Designing a small binder for a Clostridium PBECR2 nuclease fold domain

How do you fit a small helical protein to a surface that has no single chemical character? At this site on a PBECR2 nuclease fold domain-containing protein from Clostridium, acids and lysines are mixed in with histidines, tyrosines and small nonpolar side chains. A partner has to match the shape while repaying the cost of taking water away from those polar groups.

Here is the target: MGKTSEYMKIGTLTKEIATLKNFKYPGKVYAAPGVLKHIQKHKDKFSKTISNNLLSTMENILNDPDYVGCAPDKEGTSLELIKRIGDNMLLAIQFDTIDNYIYVASLYPITEAKLDNRLNSKRIVKV

And here is the starting binder, 71 residues long: MEFEEMPEEFRELFLRVEEEAEDNPRDTGIAYHILHQVAVSEDDPELQQRYIEAGIAEFRRILRKVERARQ

The binder lays its second helix across the site, while its third helix meets the target around D73, K74, D96 and I98. Every structure I describe, and every gain, loss or tie, is computed rather than measured. Each trial mutates the running best and is compared with it.

Trial 1 is Y32E. The binder's Y32, in the second helix, rests against the target's H38. The mutation is predicted to weaken binding sharply. The variant has no reliable bound arrangement, so there are no new contacts to explain the result. We can say only that the starting design takes this exchange of a ring for an acid badly, and we leave it behind.

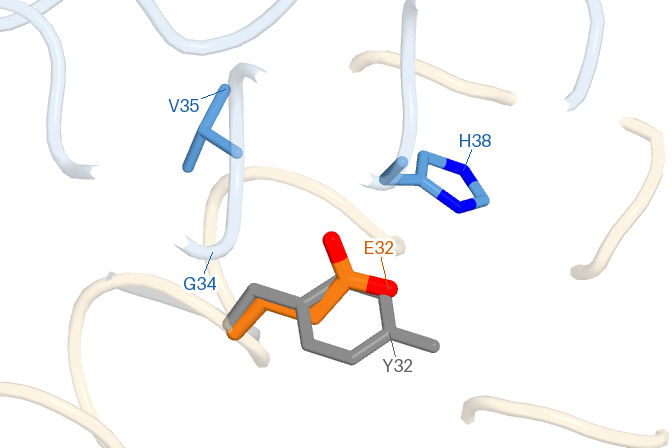
Y32E overlaid on the starting pose near target G34, V35 and H38, with the old side chain gray, the new one orange and target residues blue. Here and below, any dashes link polar atoms that lie close in one sampled model; the text counts only contacts that most of the models share.

Trial 2 is G29P, at a second-helix glycine that just grazes the target's V35 and A105. My read of the prediction is a large loss in affinity. Again, the binder cannot be placed with any certainty. Proline adds bulk and lacks the amide hydrogen that helices use for hydrogen bonding, and either could matter this close to the target. Glycine stays.

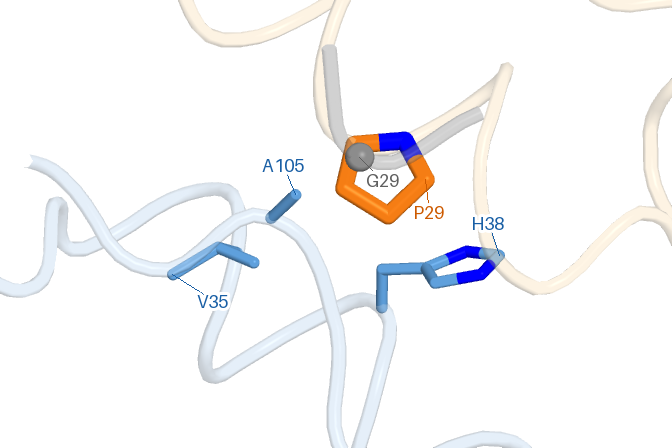
G29P with target V35, H38 and A105.

Trial 3 is P25I. This proline, at the start of the second helix, lies against the target's Y108. In the calculation, the mutation appears to compromise binding severely. No trustworthy complex emerges. Isoleucine is also nonpolar, so I suspect that proline's compact shape or its constraint on the backbone is what counts. We keep the proline.

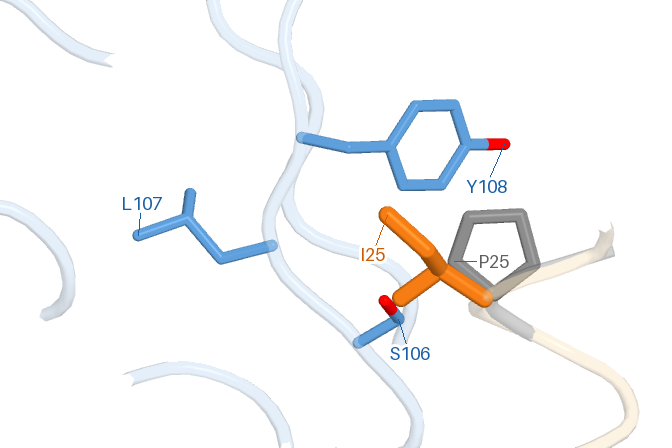
P25I overlaid on the starting pose near target S106, L107 and Y108.

Trial 4 is E58D, in the third helix, where the glutamate forms a salt bridge with the target's K74. The way I see the prediction, this is a loss for binding. Aspartate makes no lasting contact with the target. It has the same charge but is one methylene shorter, and probably cannot reach the lysine. The starting design remains the running best.

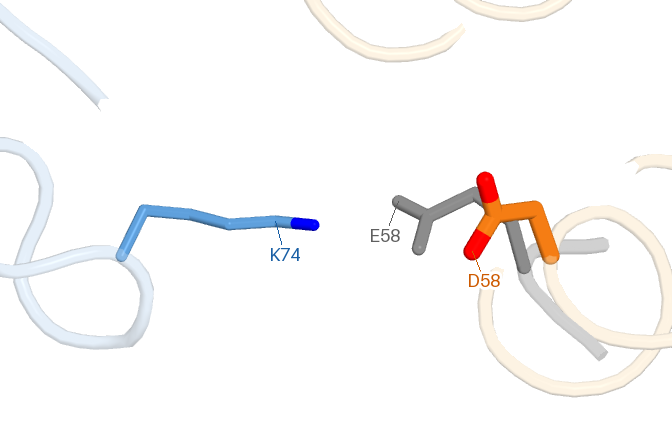
E58D with target K74.

Trial 5 combines R26Q, R50K and K65M. In the second helix, R26 pairs with the target's D73 and touches A92. In the third, R50 leans on the target's I98, and K65 also pairs with D73. The computed verdict is improved binding, and all three mutations go forward.

Now Q26 lies against the target's K74 and A92 and hydrogen-bonds to S78, K50 still leans on I98, and M65 rests on D73. The target's K74 gives up the binder's E58, gaining a salt bridge with D27 and packing against I30. Removing positive charge nearby may let that lysine settle against the second helix, but we cannot credit any one mutation.

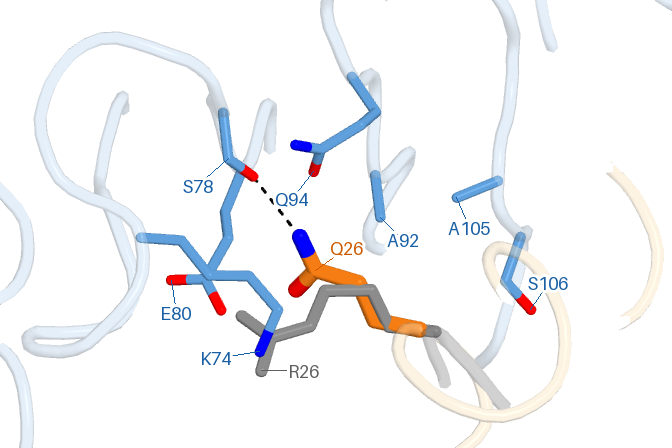
R26Q with target K74, S78, E80, A92, Q94, A105 and S106.

Trial 6 is Y32L. In the running best, the tyrosine touches the target's H38 and hydrogen-bonds to its K41. The binder with Y32L is expected to bind about as avidly as the running best. Leucine keeps the H38 contact without the hydrogen bond, and the binder's T28 also packs on H38. Apparently an aromatic ring is not essential here. With nothing gained, tyrosine stays.

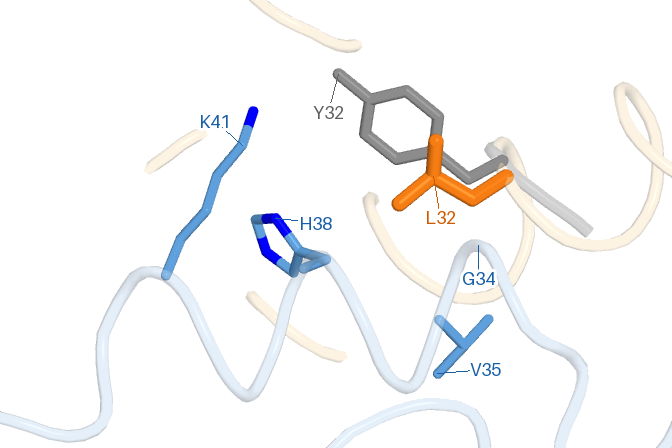
Y32L with target G34, V35, H38 and K41.

Trial 7 is Q37K, at a second-helix glutamine that hydrogen-bonds to the target's Y7 and Y101. The mutation is predicted to strengthen binding, and it joins the running best. Lysine keeps a hydrogen bond to Y101 and forms a salt bridge with the target's D99. The binder's Y51 also gains a hydrogen bond to D99, while its H33 stops packing on Y101. A long, positive side chain probably suits this acidic loop.

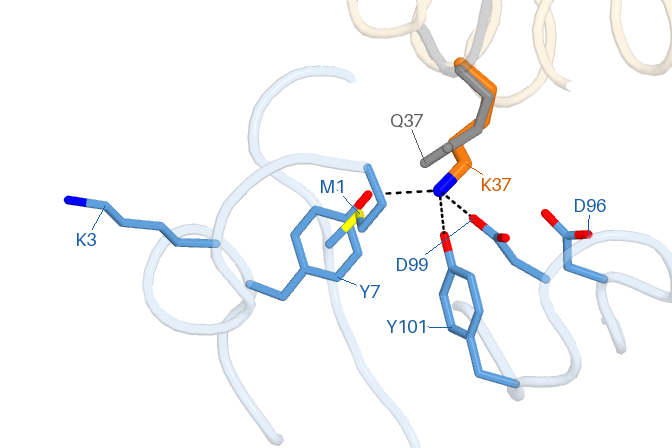
Q37K with target M1, K3, Y7, D96, D99 and Y101.

Trial 8 is K50R, restoring the original residue where lysine lies on the target's I98. My read of the model is probably no real difference in affinity. Arginine touches the same isoleucine, presumably through the carbon stem that both side chains share. This suggests that R50K contributed little in trial 5. Lysine stays.

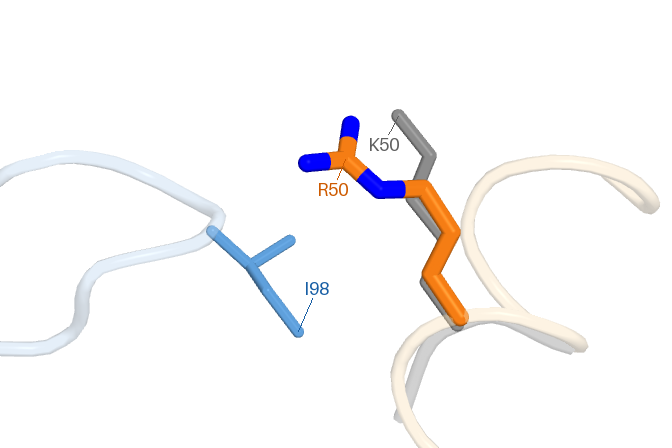
K50R with target I98.

Trial 9 is R61Q. This third-helix arginine pairs with the target's D73 but also sits near the like charge of K74. Computationally, the mutation appears to be neutral. Glutamine has no persistent target contact, so an attraction and a repulsion disappear together and may roughly cancel. The running best keeps arginine.

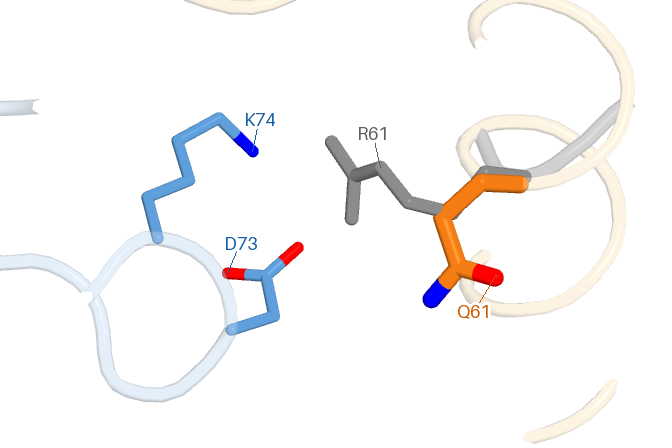
R61Q with target D73 and K74.

Trial 10 combines P25M, Q26E and Y51W. The binder's P25 touches the target's Y108, and its Q26 touches K74 and A92 and hydrogen-bonds to S78. Its Y51, in the third helix, packs on D96, I98 and D99 and hydrogen-bonds to both aspartates. As I see it, the prediction is a heavy loss for binding, and none of these is kept.

M25 touches the target's H42 and Y108, with a backbone hydrogen bond to S106. E26 packs on E80, A92 and Y108, putting acid beside acid and losing the S78 bond. W51 still covers D96 and I98 but lacks tyrosine's hydrogen bonds, and the binder's M65 leaves D73. Repulsion, lost hydrogen bonds and the missing proline are all plausible causes, and this trial cannot separate them.

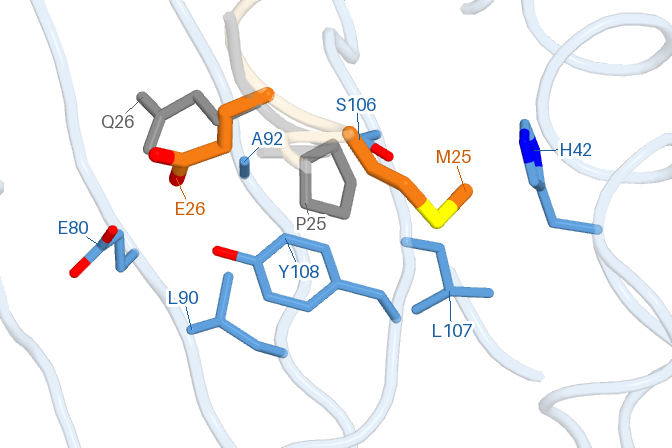
Q26E and P25M with target H42, E80, L90, A92, S106, L107 and Y108.

Trial 11 is P25D, a lone mutation of the proline that sits against the target's Y108. The predicted verdict is worsened binding. Aspartate touches Y108 and H42, hydrogen-bonds to H42, and bonds through its backbone to H38. But the binder's D27 now lies near the target's D73, a like charge. The added bonds apparently fail to make up for that or for proline's shape, so proline stays.

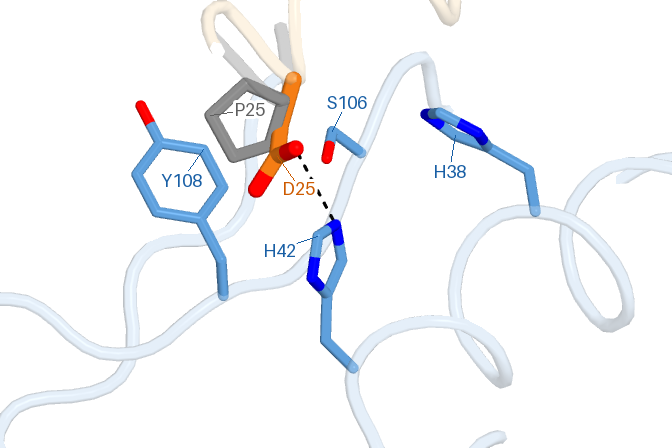
P25D with target H38, H42, S106 and Y108.

Trial 12 is M65W, where the third-helix methionine rests on the target's D73. By prediction, this binder should hold the target about as avidly as the running best. Tryptophan rests on the same aspartate, and the binder's D27 again comes close to that acid. Extra bulk seems to find nothing more to grip, and we keep methionine.

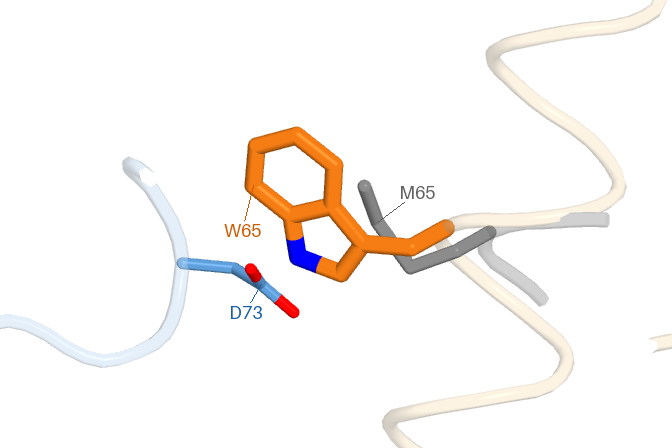
M65W with target D73.

Trial 13 is G29P, on the present running best, where the glycine only brushes the target's H38 and A105. The mutation is modelled to weaken binding greatly. Proline presses on A105 and S106. Although the binder's H33 and H36 gain packing, P25 loses the target's Y108, and Q26 loses K74 and S78. The ring likely pushes the start of the helix out of position. Glycine stays.

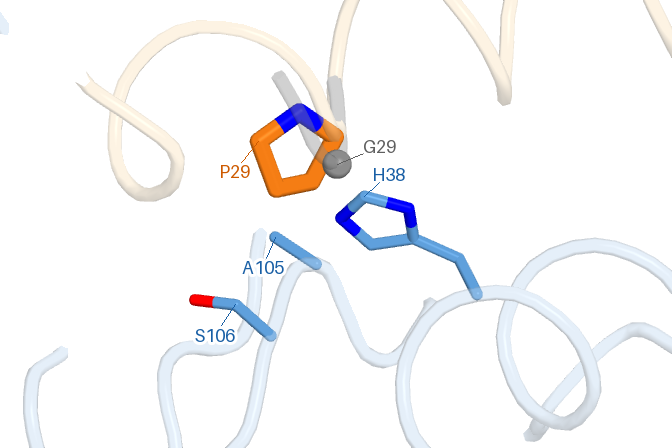
G29P with target H38, A105 and S106.

Trial 14 is Y51L. Recall that this tyrosine packs on the target's D96, I98 and D99 and hydrogen-bonds to both acids. My read of the calculation is a steep drop in affinity. Leucine retains only I98, and the binder's K50 loses that residue. New contacts, including a salt bridge from the binder's K37 to D96, do not rescue it. Since the tryptophan variant also fares poorly, albeit with other mutations, I infer that tyrosine's ring and hydroxyl together suit this loop. We keep it.

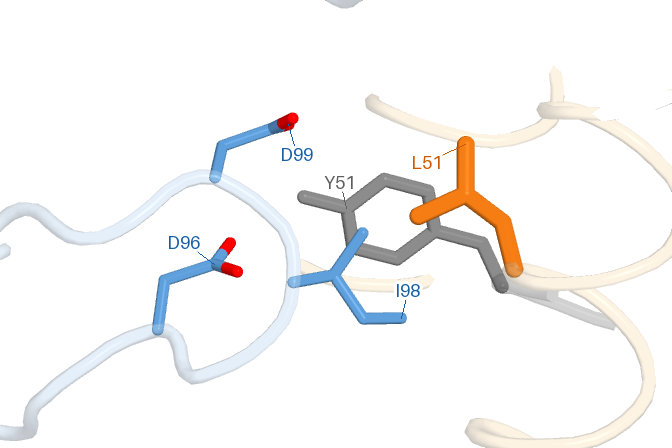
Y51L with target D96, I98 and D99.

Trial 15 is K50Q, at the lysine leaning on the target's I98. In the model, the mutation appears to be neutral. Glutamine leans there too, and the binder's H33 regains packing on the target's Y101. Arginine, lysine and glutamine all serve, so charge seems unimportant at this position. The running best is unchanged.

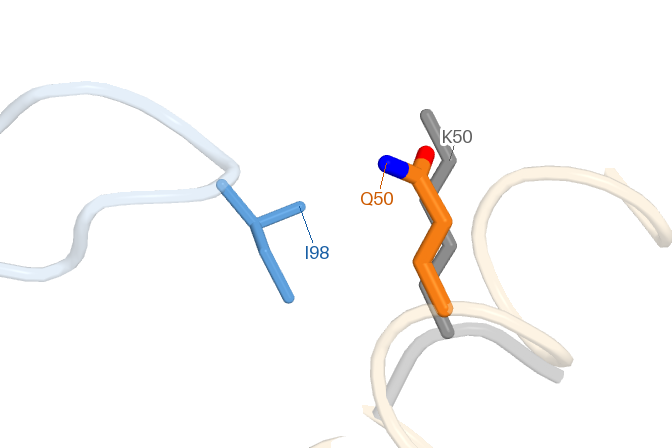
K50Q with target I98.

Trial 16 combines T28N, Y32L and H33Y, all in the second helix. T28 hydrogen-bonds to the target's H38, Y32 packs on that histidine, and H33 hydrogen-bonds to D96 and touches Y103. The way I see the prediction, this is a non-event for binding.

N28 scarcely reaches H38, while L32 still packs on it. Y33 spreads over the target's A32, D96, Y101 and Y103, hydrogen-bonding to D96 and Y101. Elsewhere, the binder's H36 picks up the target's P33, and its R61 leaves D73 and K74. Gains and losses may offset each other, but we cannot tell. None of the three goes forward.

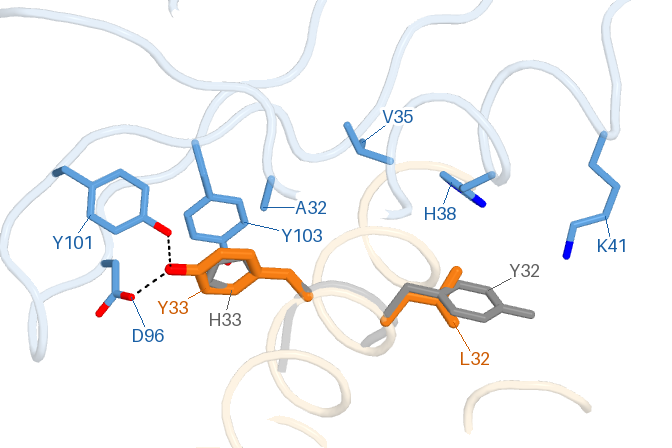
H33Y and Y32L with target A32, V35, H38, K41, D96, Y101 and Y103.

Trial 17 is Y32E, replacing the tyrosine that packs on the target's H38 in the running best. The computed verdict is improved binding, and the mutation is kept. Glutamate still packs on H38, now hydrogen-bonds to it, and forms a salt bridge with the target's K41. The binder's E18, in the first helix, also pairs with K41, so an acid plausibly complements this patch.

Yet the same mutation brings a large predicted loss in trial 1. Perhaps the intervening mutations secure the helix well enough for glutamate to find its partners, although the contacts do not establish that.

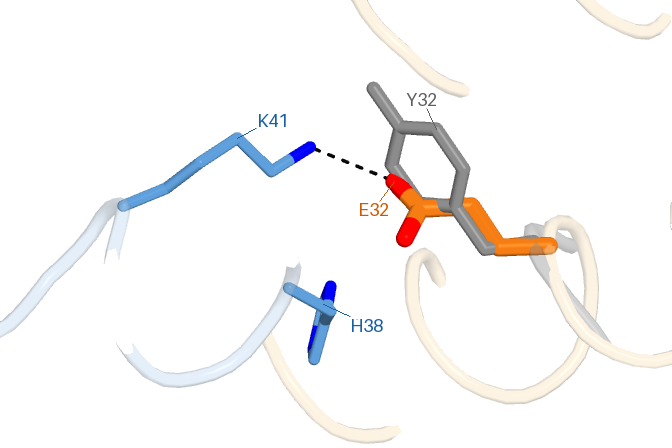
Y32E with target H38 and K41.

That variant is the best overall. It carries R26Q, Y32E, Q37K, R50K and K65M, has a confidently modelled interface, and is predicted to bind far better than the start.

Its sequence is: MEFEEMPEEFRELFLRVEEEAEDNPQDTGIAEHILHKVAVSEDDPELQQKYIEAGIAEFRRILRMVERARQ

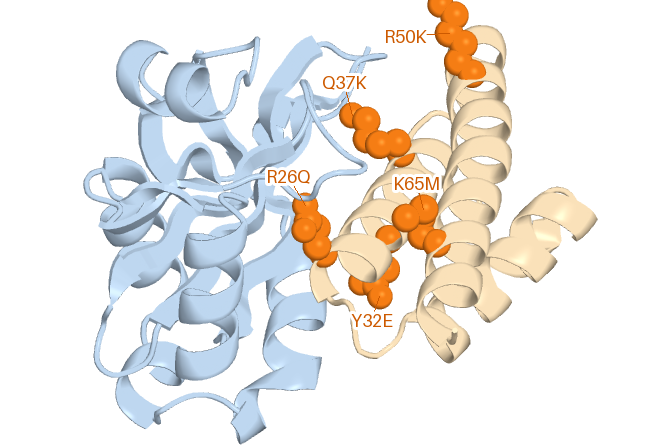
The whole final complex, with the target pale blue, the binder pale orange and side chains that differ from the start as orange spheres.

So what does this target want? The predictions favor an interface carried by the binder's second helix, with Y51 holding the target's D96, I98 and D99 from the third. At the start of the second helix, they favor proline at 25 against the target's Y108 and glycine at 29, where room seems scarce. Neutral Q26, acidic D27 and nonpolar I30 surround the target's K74, though their separate contributions are unknown.

Farther along, the predictions favor lysine at 37 for the target's D99 and, with the other retained mutations present, glutamate at 32 for its H38 and K41. Position 33 offers a hydrogen-bonding ring to the target's D96. Positions 50, 61 and 65 tolerate the alternatives tried.

They argue against replacing P25 or Y51, putting proline at 29, or shortening E58 while it pairs with the target's K74. An acid at 26, beside the target's E80, is also suspect. And they caution against judging a mutation apart from the design that carries it.